# Nanobody recognition of a ribonuclease P protein

The target was the ribonuclease P protein component from Microbacteriaceae: MGTPHSIVYLRARDSGAPTRFGFIVAKTVGNAVTRNLVRRRLRSVGRDVLATHATGVDVVIRALPGSPEVSWATLHEEISAGIDRGVKKQ

The starting binder was a nanobody (VHH): DVQLVESGGGLVQPGGSLRLSCAASGRTVSNYVMGWFRQAPGKAREFVVAIDKNGDTLDAVSLEGRFTISRDNAKNTVYLQINSLRPEDTAVYYCASDKKGSDFGGVLDEDYAYWGQGTLVTVSS

Folding the sequences together gives this model.
């Protein structure tokens, strides 16, 4: 599922299995300092998402160019919406 | 014939660091997705981190950024740097390689066909 600043990949898991969250921050996102900032934000978003989707999916987020320039709250909102759209299509 | 041989495991103290190596033969590591997995006693095998042919990495949120993958193309070797080791990191660590020389460009569906025998990391006080 695409969002303005990320692509959300979902894969269904056994409904009892814990949700797993991973992320990809490609070199096209920025230099090493910038990529580490985005990684820290995505880890924080991922922890929050795990609290609300505790079981049943594997989630991978690919950060897009432009993602370093938006707030944590914007990334969180976009990613959560992308996950919700993807889960409904399951 | 693809072979992956892990090394570098051992007994370490909590808070320590360790670097694991995965020497490959039968394929060039820079042309494939290379990944690290681990399996603790009595638990399912867990994804740790991977690197694709473009050098982009797939990181797991649950591992808090303590695990870093790298590769040395001249040695045809992939490394896993583990920092701030905790007792729960005790596991057999496996190197793996995908079926095709792909990148992380599409829907994520890792399909690792080749696996090493593993190297044991034990973290204890």
């Amino acid at each position: 599922m695409g969002t303005p600043h990320s692509i959300v990949y979902l894969r269904a898991r056994d409904s009892g299995a814990p949700t797993r969250f991973g992320f990809i921050v490609a070199k096209t996102v920025g230099n090493a300092v910038t990529r580490n900032l985005v990684r820290r934000r995505l880890r924080s978003v991922g922890r929050d998402v795990l609290a609300t989707h505790a079981t049943g999916v594997d989630v991978v987020i690919r950060a897009l160019p432009g993602s370093p320039e938006v707030s944590w709250a914007t990334l969180h909102e976009e990613i959560s919406a992308g996950i919700d759209r993807g889960v409904k299509k399951q | 014939d693809v072979q992956l041989v892990e090394s570098g495991g051992g007994l370490v103290q909590p808070g320590g660091s360790l670097r694991l190596s995965c020497a490959a033969s039968g394929r060039t590591v820079s042309n494939y997705v290379m990944g690290w997995f681990r399996q603790a006693p009595g638990k399912a095998r867990e994804f740790v981190v991977a690197i694709d042919k473009n050098g982009d990495t797939l990181d797991a949120v649950s591992l808090e950024g303590r695990f870093t993958i790298s590769r040395d193309n001249a040695k045809n070797t992939v490394y896993l740097q583990i920092n701030s080791l905790r007792p729960e990191d005790t596991a057999v660590y496996y190197c793996a390689s995908d079926k095709k020389g792909s990148d992380f460009g599409g829907v994520l569906d890792e399909d690792y066909a080749y696996w090493g025998q593993g190297t044991l990391v034990t973290v204890s006080s």

The site centred on a target strand running from F21 to I24, with V60 on another strand and R39 and R43 on a helix. Binder D59 and V61 formed backbone-to-backbone hydrogen bonds with target F23 and F21, respectively, while side chains from CDR2 and CDR3 rested on and around the strand.

All structures and binding outcomes here were predicted by computer, not measured. Residues are numbered sequentially along each chain, not by an antibody scheme. Every substitution was in the binder, and each variant was made from and compared with the best design so far, called the reference.

## 1. K53R and D56Y

Both substitutions lay in CDR2, where K53 had no stable contact with the target and D56 rested against target A26. The variant was expected to be a weaker binder than the starting design, which remained the reference. It could not be placed reliably on the target, so no contacts were available to explain the result.

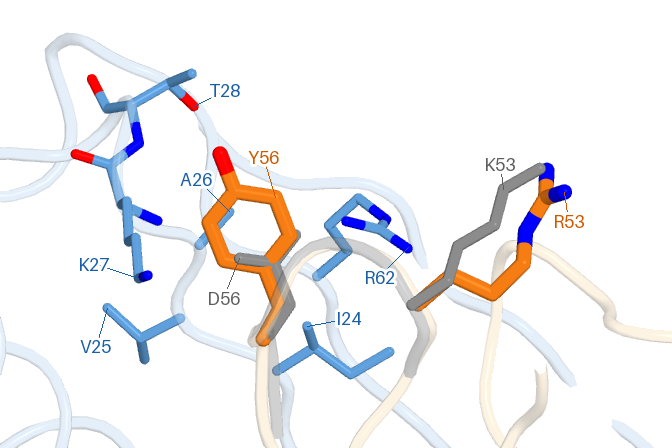
K53R and D56Y near target I24 to T28 and R62, with old side chains in gray, new ones in orange and target residues in blue. Dashes in these pictures mark polar contacts in a single prediction; the text goes by what most predictions agree on, which may be fewer bonds.

## 2. D56Y and D109V

Tyrosine again replaced D56 beside target A26, this time with a valine for D109, a CDR3 residue with no persistent partner. A weaker binder was again expected, and the binding mode was uncertain. The shared substitution cast suspicion on D56Y, although neither variant tested it alone.

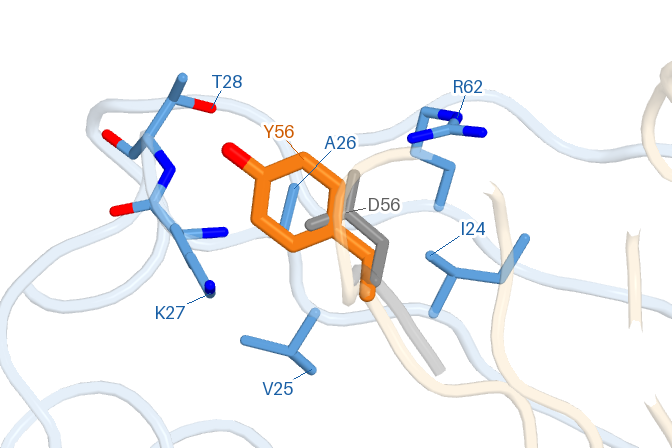
D56Y beside target I24 to T28 and R62.

## 3. D56W and F104E

Tryptophan replaced D56, and glutamate replaced F104 of CDR3, whose ring lay against target I24. This variant was expected to be a much weaker binder. No dependable arrangement of the complex emerged. Added bulk beside target A26 and a charge beside the nonpolar target I24 were both plausible liabilities.

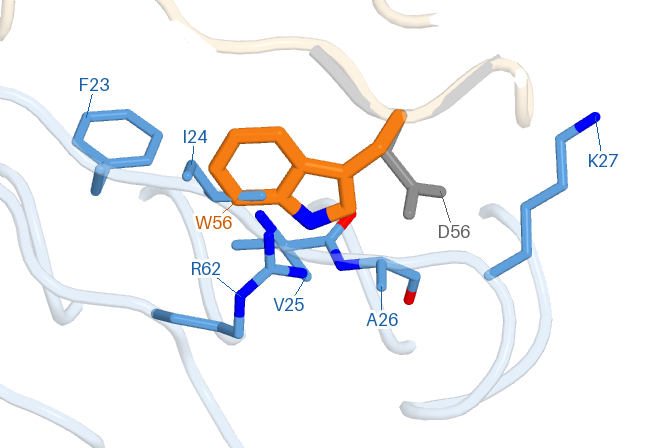
D56W beside target F23 to K27 and R62.

## 4. V107L and L108Y

Two adjacent CDR3 residues were enlarged: V107, which had no stable contact, and L108, which only grazed target R11. The result was expected to be a stronger binder and became the reference, carrying both substitutions forward.

L107 reached target R20 and D58, while Y108 lay against target R11 and D58 and formed a hydrogen bond to the latter. The longer side chains probably brought an underused part of the loop into the interface, though their contributions could not be separated.

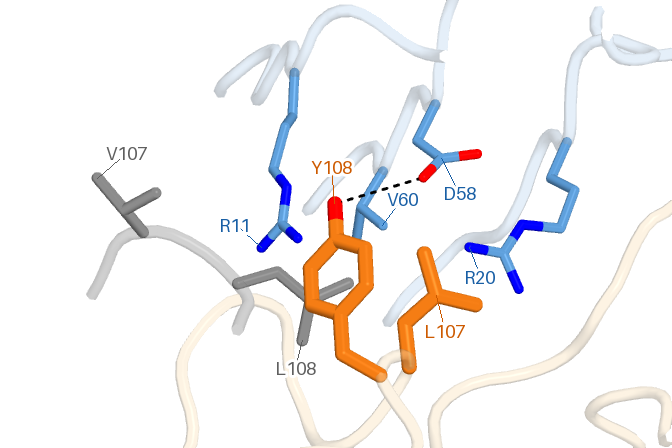
V107L and L108Y with target R11, R20, D58 and V60.

## 5. T57W and F104L

In the new reference, T57 of CDR2 brushed target F23, I24, V25 and R39, and F104 covered target Y9, L10, R11 and V60. Changing them to tryptophan and leucine was expected to give a weaker binder, and neither change was kept. W57 leaned on target R39, while L104 retained only target Y9 and V60. The smaller leucine may have covered this surface less well than the ring, but the tryptophan could also have carried a cost.

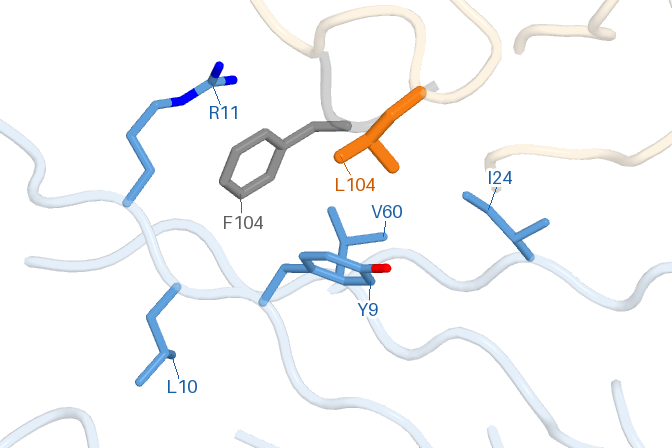
F104L with target Y9, L10, R11, I24 and V60.

## 6. S102D and Y108L

Aspartate replaced S102, a CDR3 residue without a regular partner, and leucine returned in place of Y108, which touched target R11 and hydrogen-bonded to target D58. The variant was expected to be a weaker binder than the reference.

L108 touched target R13 and D58 but could offer no side-chain hydrogen bond, a likely reason for the decline. D102 remained unengaged. Elsewhere, binder L107 gained a backbone hydrogen bond to target R20, and the salt bridge to target R11 passed from binder E110 to D111.

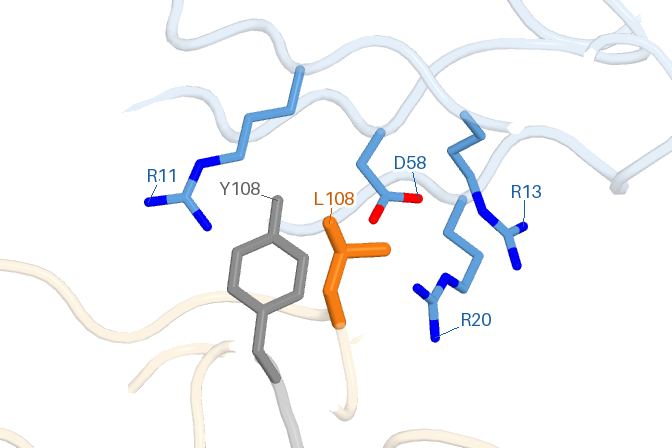
Y108L with target R11, R13, R20 and D58.

## 7. N54D and D59L

In CDR2, N54 made glancing contact with target K27. D59 lay against target F23, paired with its backbone and formed a salt bridge with target R39. The double substitution was expected to yield a weaker binder and was set aside.

L59 preserved the backbone bond and touched both target residues, but could not pair with the arginine's charge. That loss was a plausible cause, even though binder D111 gained a salt bridge to target R11. D54 had no lasting contact.

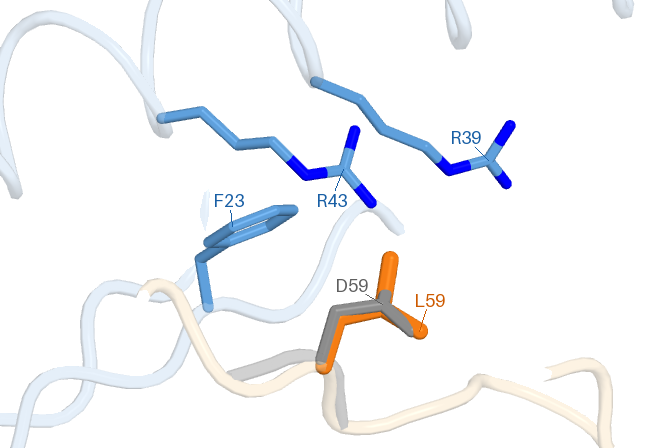
D59L with target F23, R39 and R43.

## 8. L58V and S102D

Binder L58 in CDR2 sat against target G22, F23, I24 and V60. It was shortened to valine, and the unengaged S102 again became aspartate. The expectation was a weaker binder, so the reference stood.

V58 reached only target I24, and D102 found no partner. Binder L107 lost contact with target D58, while binder D111 gained a salt bridge to target R11. Valine was probably too short to span the nonpolar patch that leucine had covered.

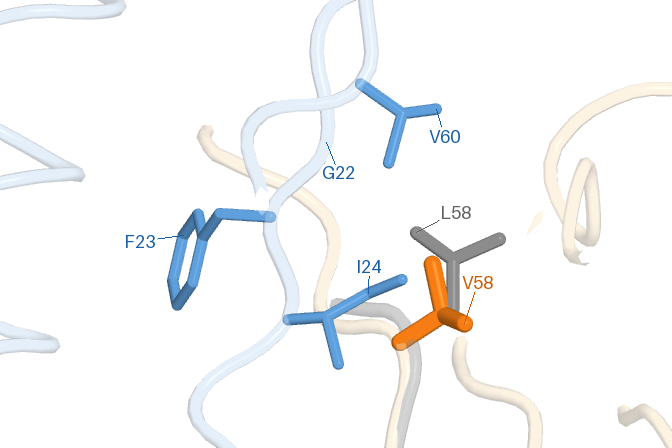
L58V with target G22, F23, I24 and V60.

## 9. N31R and Y108Q

Arginine replaced N31 of CDR1, which had no stable contact, and glutamine replaced Y108, the neighbour of target R11 and D58. This variant was expected to be a much stronger binder and, with both substitutions, became the reference.

Q108 lay against target R13, R20 and D58, kept the hydrogen bond to D58 and added one to the backbone of target P18. Farther away, the backbone of binder L63 bonded to target R43, binder D103 formed a salt bridge with target R62, and binder F104 met target I24. Binder E110 lost its bridge to target R11.

A flexible amide that both donates and accepts hydrogen bonds seemed well suited to this polar patch. R31 made no persistent contact, but an indirect contribution could not be excluded.

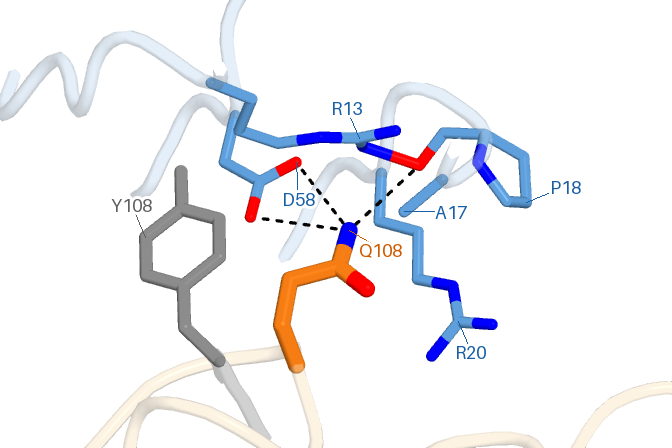
Y108Q with target R13, A17, P18, R20 and D58.

## 10. D59L and F104G

Leucine replaced D59, the salt-bridge partner of target R39, and glycine replaced F104, which now rested on target Y9, I24 and V60. A much weaker binder was expected, and the reference was retained.

L59 again kept the backbone pairing without the salt bridge, and G104 merely skimmed target R62. The links from binder L63, D103 and G105 to target R43, R62 and R11, respectively, disappeared, although binder Q108 gained a hydrogen bond to R11. Removing a charge pair and a ring together probably loosened the surrounding interface.

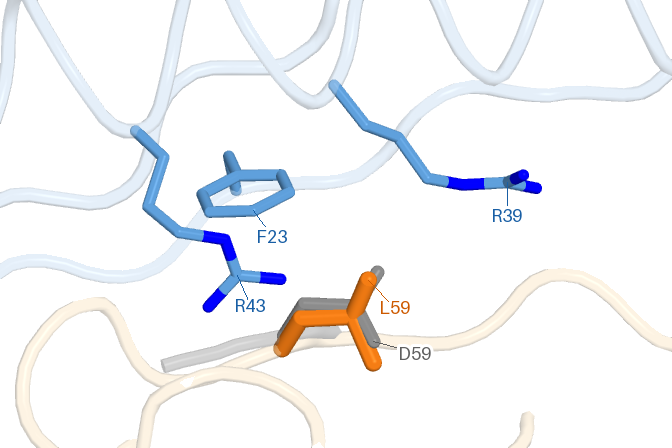
D59L beside target F23, R39 and R43.

## 11. L58A and D111L

Alanine replaced L58 on the patch formed by target G22, F23, I24 and V60. Leucine replaced D111 of CDR3, which bridged to target R11 but also lay near the like charge of target D58. The pair was expected to make a much weaker binder.

A58 touched only target I24, and L111 had no stable partner. Binder V61, L63 and D103 also lost interactions with target arginines. The lost packing echoed L58V, and any relief of charge repulsion apparently fell short of what was given up.

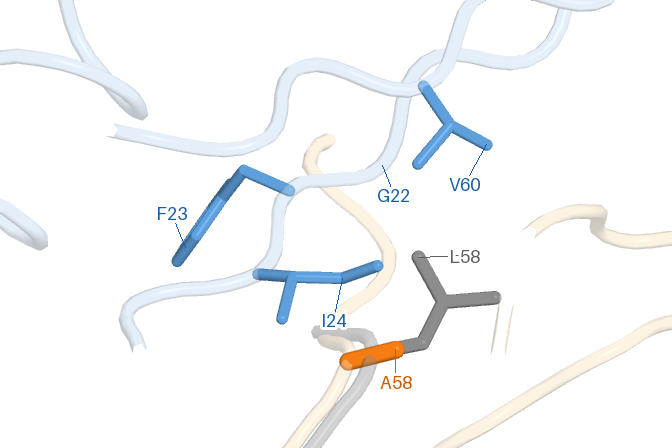
L58A with target G22, F23, I24 and V60.

## 12. D56I and G106L

In this reference, D56 touched target A26 and hydrogen-bonded to the backbone of target K27, while G106 of CDR3 lightly contacted target R11. With isoleucine and leucine in their places, the variant was expected to be a much weaker binder. Its position on the target was unresolved. Isoleucine cannot form a side-chain hydrogen bond, and leucine might have crowded or restricted CDR3, but both explanations remained conjecture.

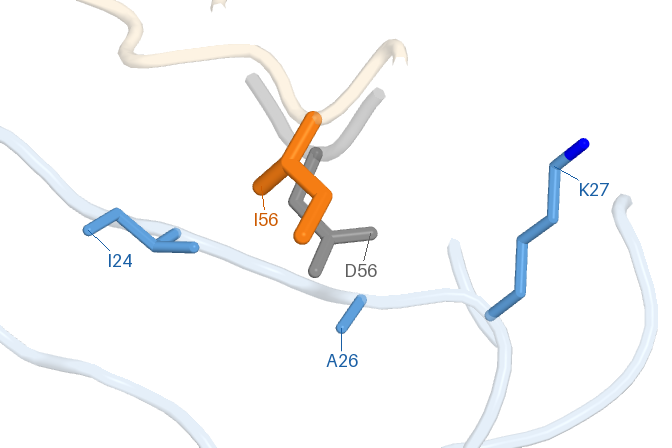
D56I with target I24, A26 and K27.

## 13. S102A and F104N

Alanine replaced the unengaged S102, and asparagine replaced the F104 ring that spanned target Y9, I24 and V60. This design was expected to be a weaker binder and was not carried forward.

A102 stayed out of contact, and N104 kept only target Y9. As in the variant containing F104G, binder L63, D103 and G105 lost their polar links while Q108 gained one to target R11. The parallel suggested that the ring helped seat other parts of the binder.

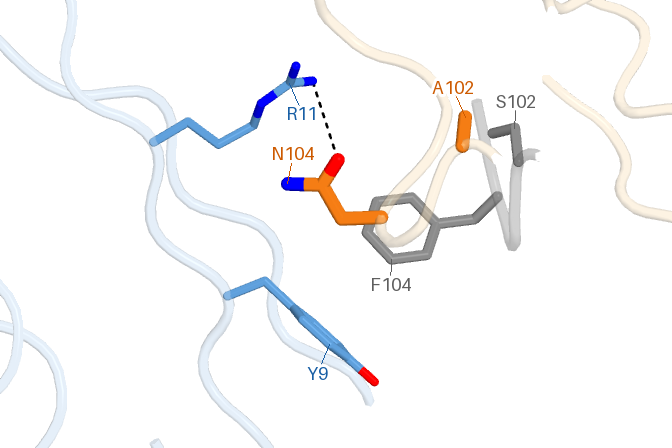
F104N and S102A with target Y9 and R11.

## 14. L58R and E110G

Arginine replaced L58 against target G22, F23, I24 and V60, and glycine replaced E110 of CDR3, which no longer had a stable partner. The expected result was a much weaker binder, for which no reliable complex was obtained. Placing a positive charge on a nonpolar patch within an arginine-rich surface was a likely difficulty, though no contacts could confirm it.

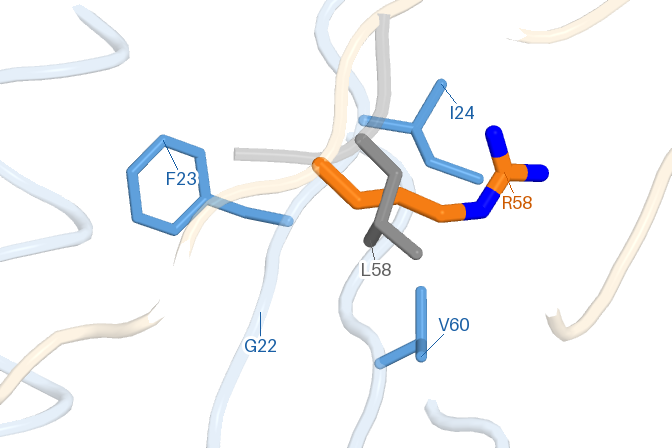
L58R with target G22, F23, I24 and V60.

## 15. G105P and Q108L

In CDR3, the backbone of G105 hydrogen-bonded to target R11, and Q108 bonded to target P18 and D58. Substituting proline and leucine was expected to produce a much weaker binder.

P105 touched target I24, and L108 lay against target R11, R13, R20 and D58, but the hydrogen bonds from both positions were gone. Binder D103 also parted from target R62, and binder F104 from target I24. Nonpolar contact seemed a poor replacement for polar pairing here, and proline may also have altered the loop's shape.

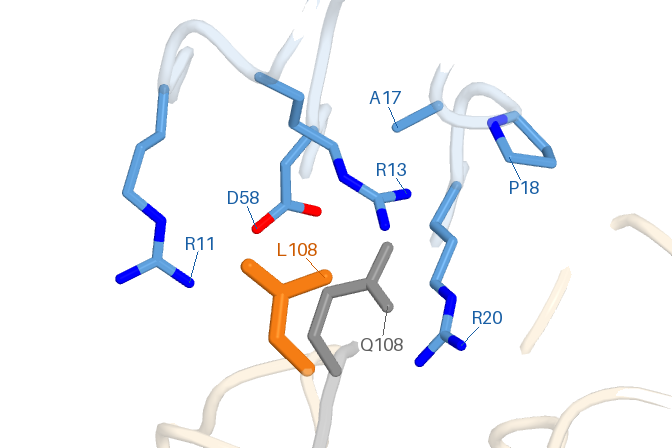
Q108L with target R11, R13, A17, P18, R20 and D58.

## 16. L107M and D111G

Methionine replaced L107, which nestled among target R20, F21, G22, D58 and V60 and bonded through its backbone to R20. Glycine replaced D111, the salt-bridge partner of target R11. The variant was expected to be a much weaker binder than the reference.

M107 kept all of leucine's contacts except target V60, whereas G111 had none that lasted. Binder L63 and D103 lost their polar links, and binder F104 left target Y9, although binder V61 and Q108 gained contacts. Both variants lacking D111 fared poorly, which pointed toward its salt bridge without clearing the methionine.

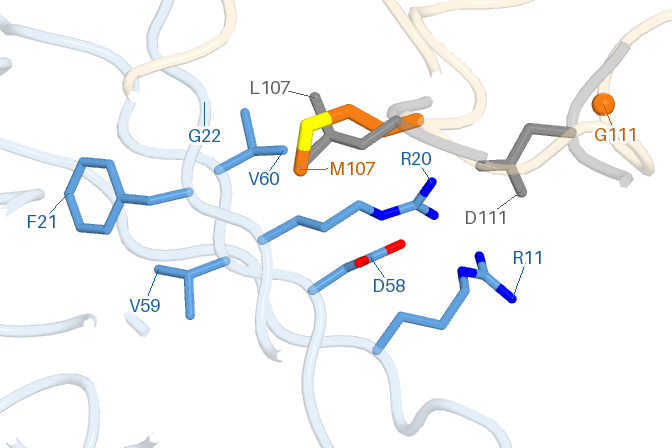
L107M and D111G with target R11, R20 to G22 and D58 to V60.

## 17. D56Y and T57Y

Tyrosines replaced D56, which engaged target A26 and K27, and T57, which brushed target F23 to V25 and R39. A much weaker binder was expected, leaving the reference unchanged. As with every other substitution of D56, no trustworthy placement emerged. Two adjacent rings may have been too bulky here, but there were no contacts to show it.

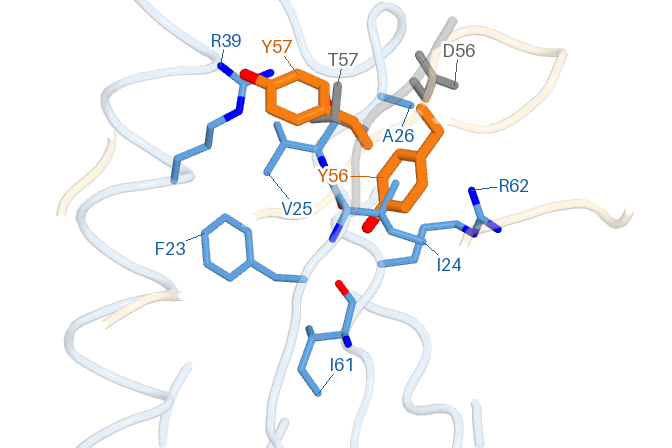
D56Y and T57Y with target F23 to A26, R39, I61 and R62.

## The final design and what the target favored

The best design was variant 9, which differed from the start by N31R, V107L and L108Q and was expected to be a much stronger binder. Its interface was predicted with confidence.

Its sequence was: DVQLVESGGGLVQPGGSLRLSCAASGRTVSRYVMGWFRQAPGKAREFVVAIDKNGDTLDAVSLEGRFTISRDNAKNTVYLQINSLRPEDTAVYYCASDKKGSDFGGLQDEDYAYWGQGTLVTVSS

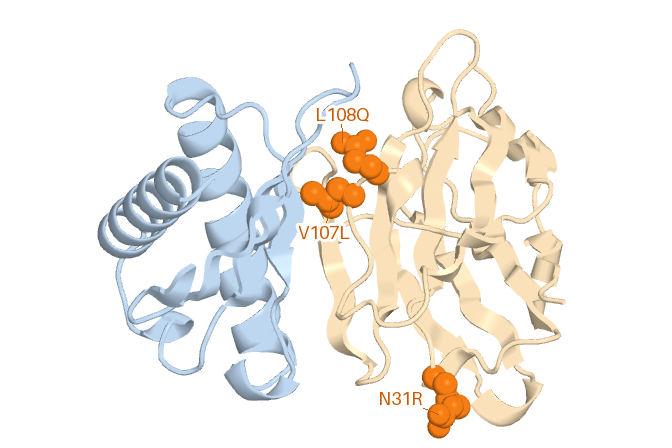
The final complex, with the target in pale blue, the binder in pale orange and the side chains from N31R, V107L and L108Q as orange spheres.

The predictions favored a binder that paired its backbone with target F21 and F23, through V61 and D59, and covered the adjacent nonpolar surface. That cover came from leucines at binder positions 58 and 107 and an aromatic ring at 104.

Around this core, they favored polar partners matched to the target. Binder aspartates 59, 103 and 111 met target R39, R62 and R11, respectively, and binder D56 bonded to the backbone of target K27. At binder position 108, designs able to hydrogen-bond to target D58 outperformed those with leucine, and the best carried glutamine, which also reached target P18.

The predictions argued against shorter or charged side chains at binder position 58, loss of the ring at 104, bulky hydrophobic residues at 56 and 57, removal of the acids at 59 and 111, and replacement of the glycines at 105 and 106. Because the substitutions always came in pairs, each preference remained an inference, best supported where several variants agreed.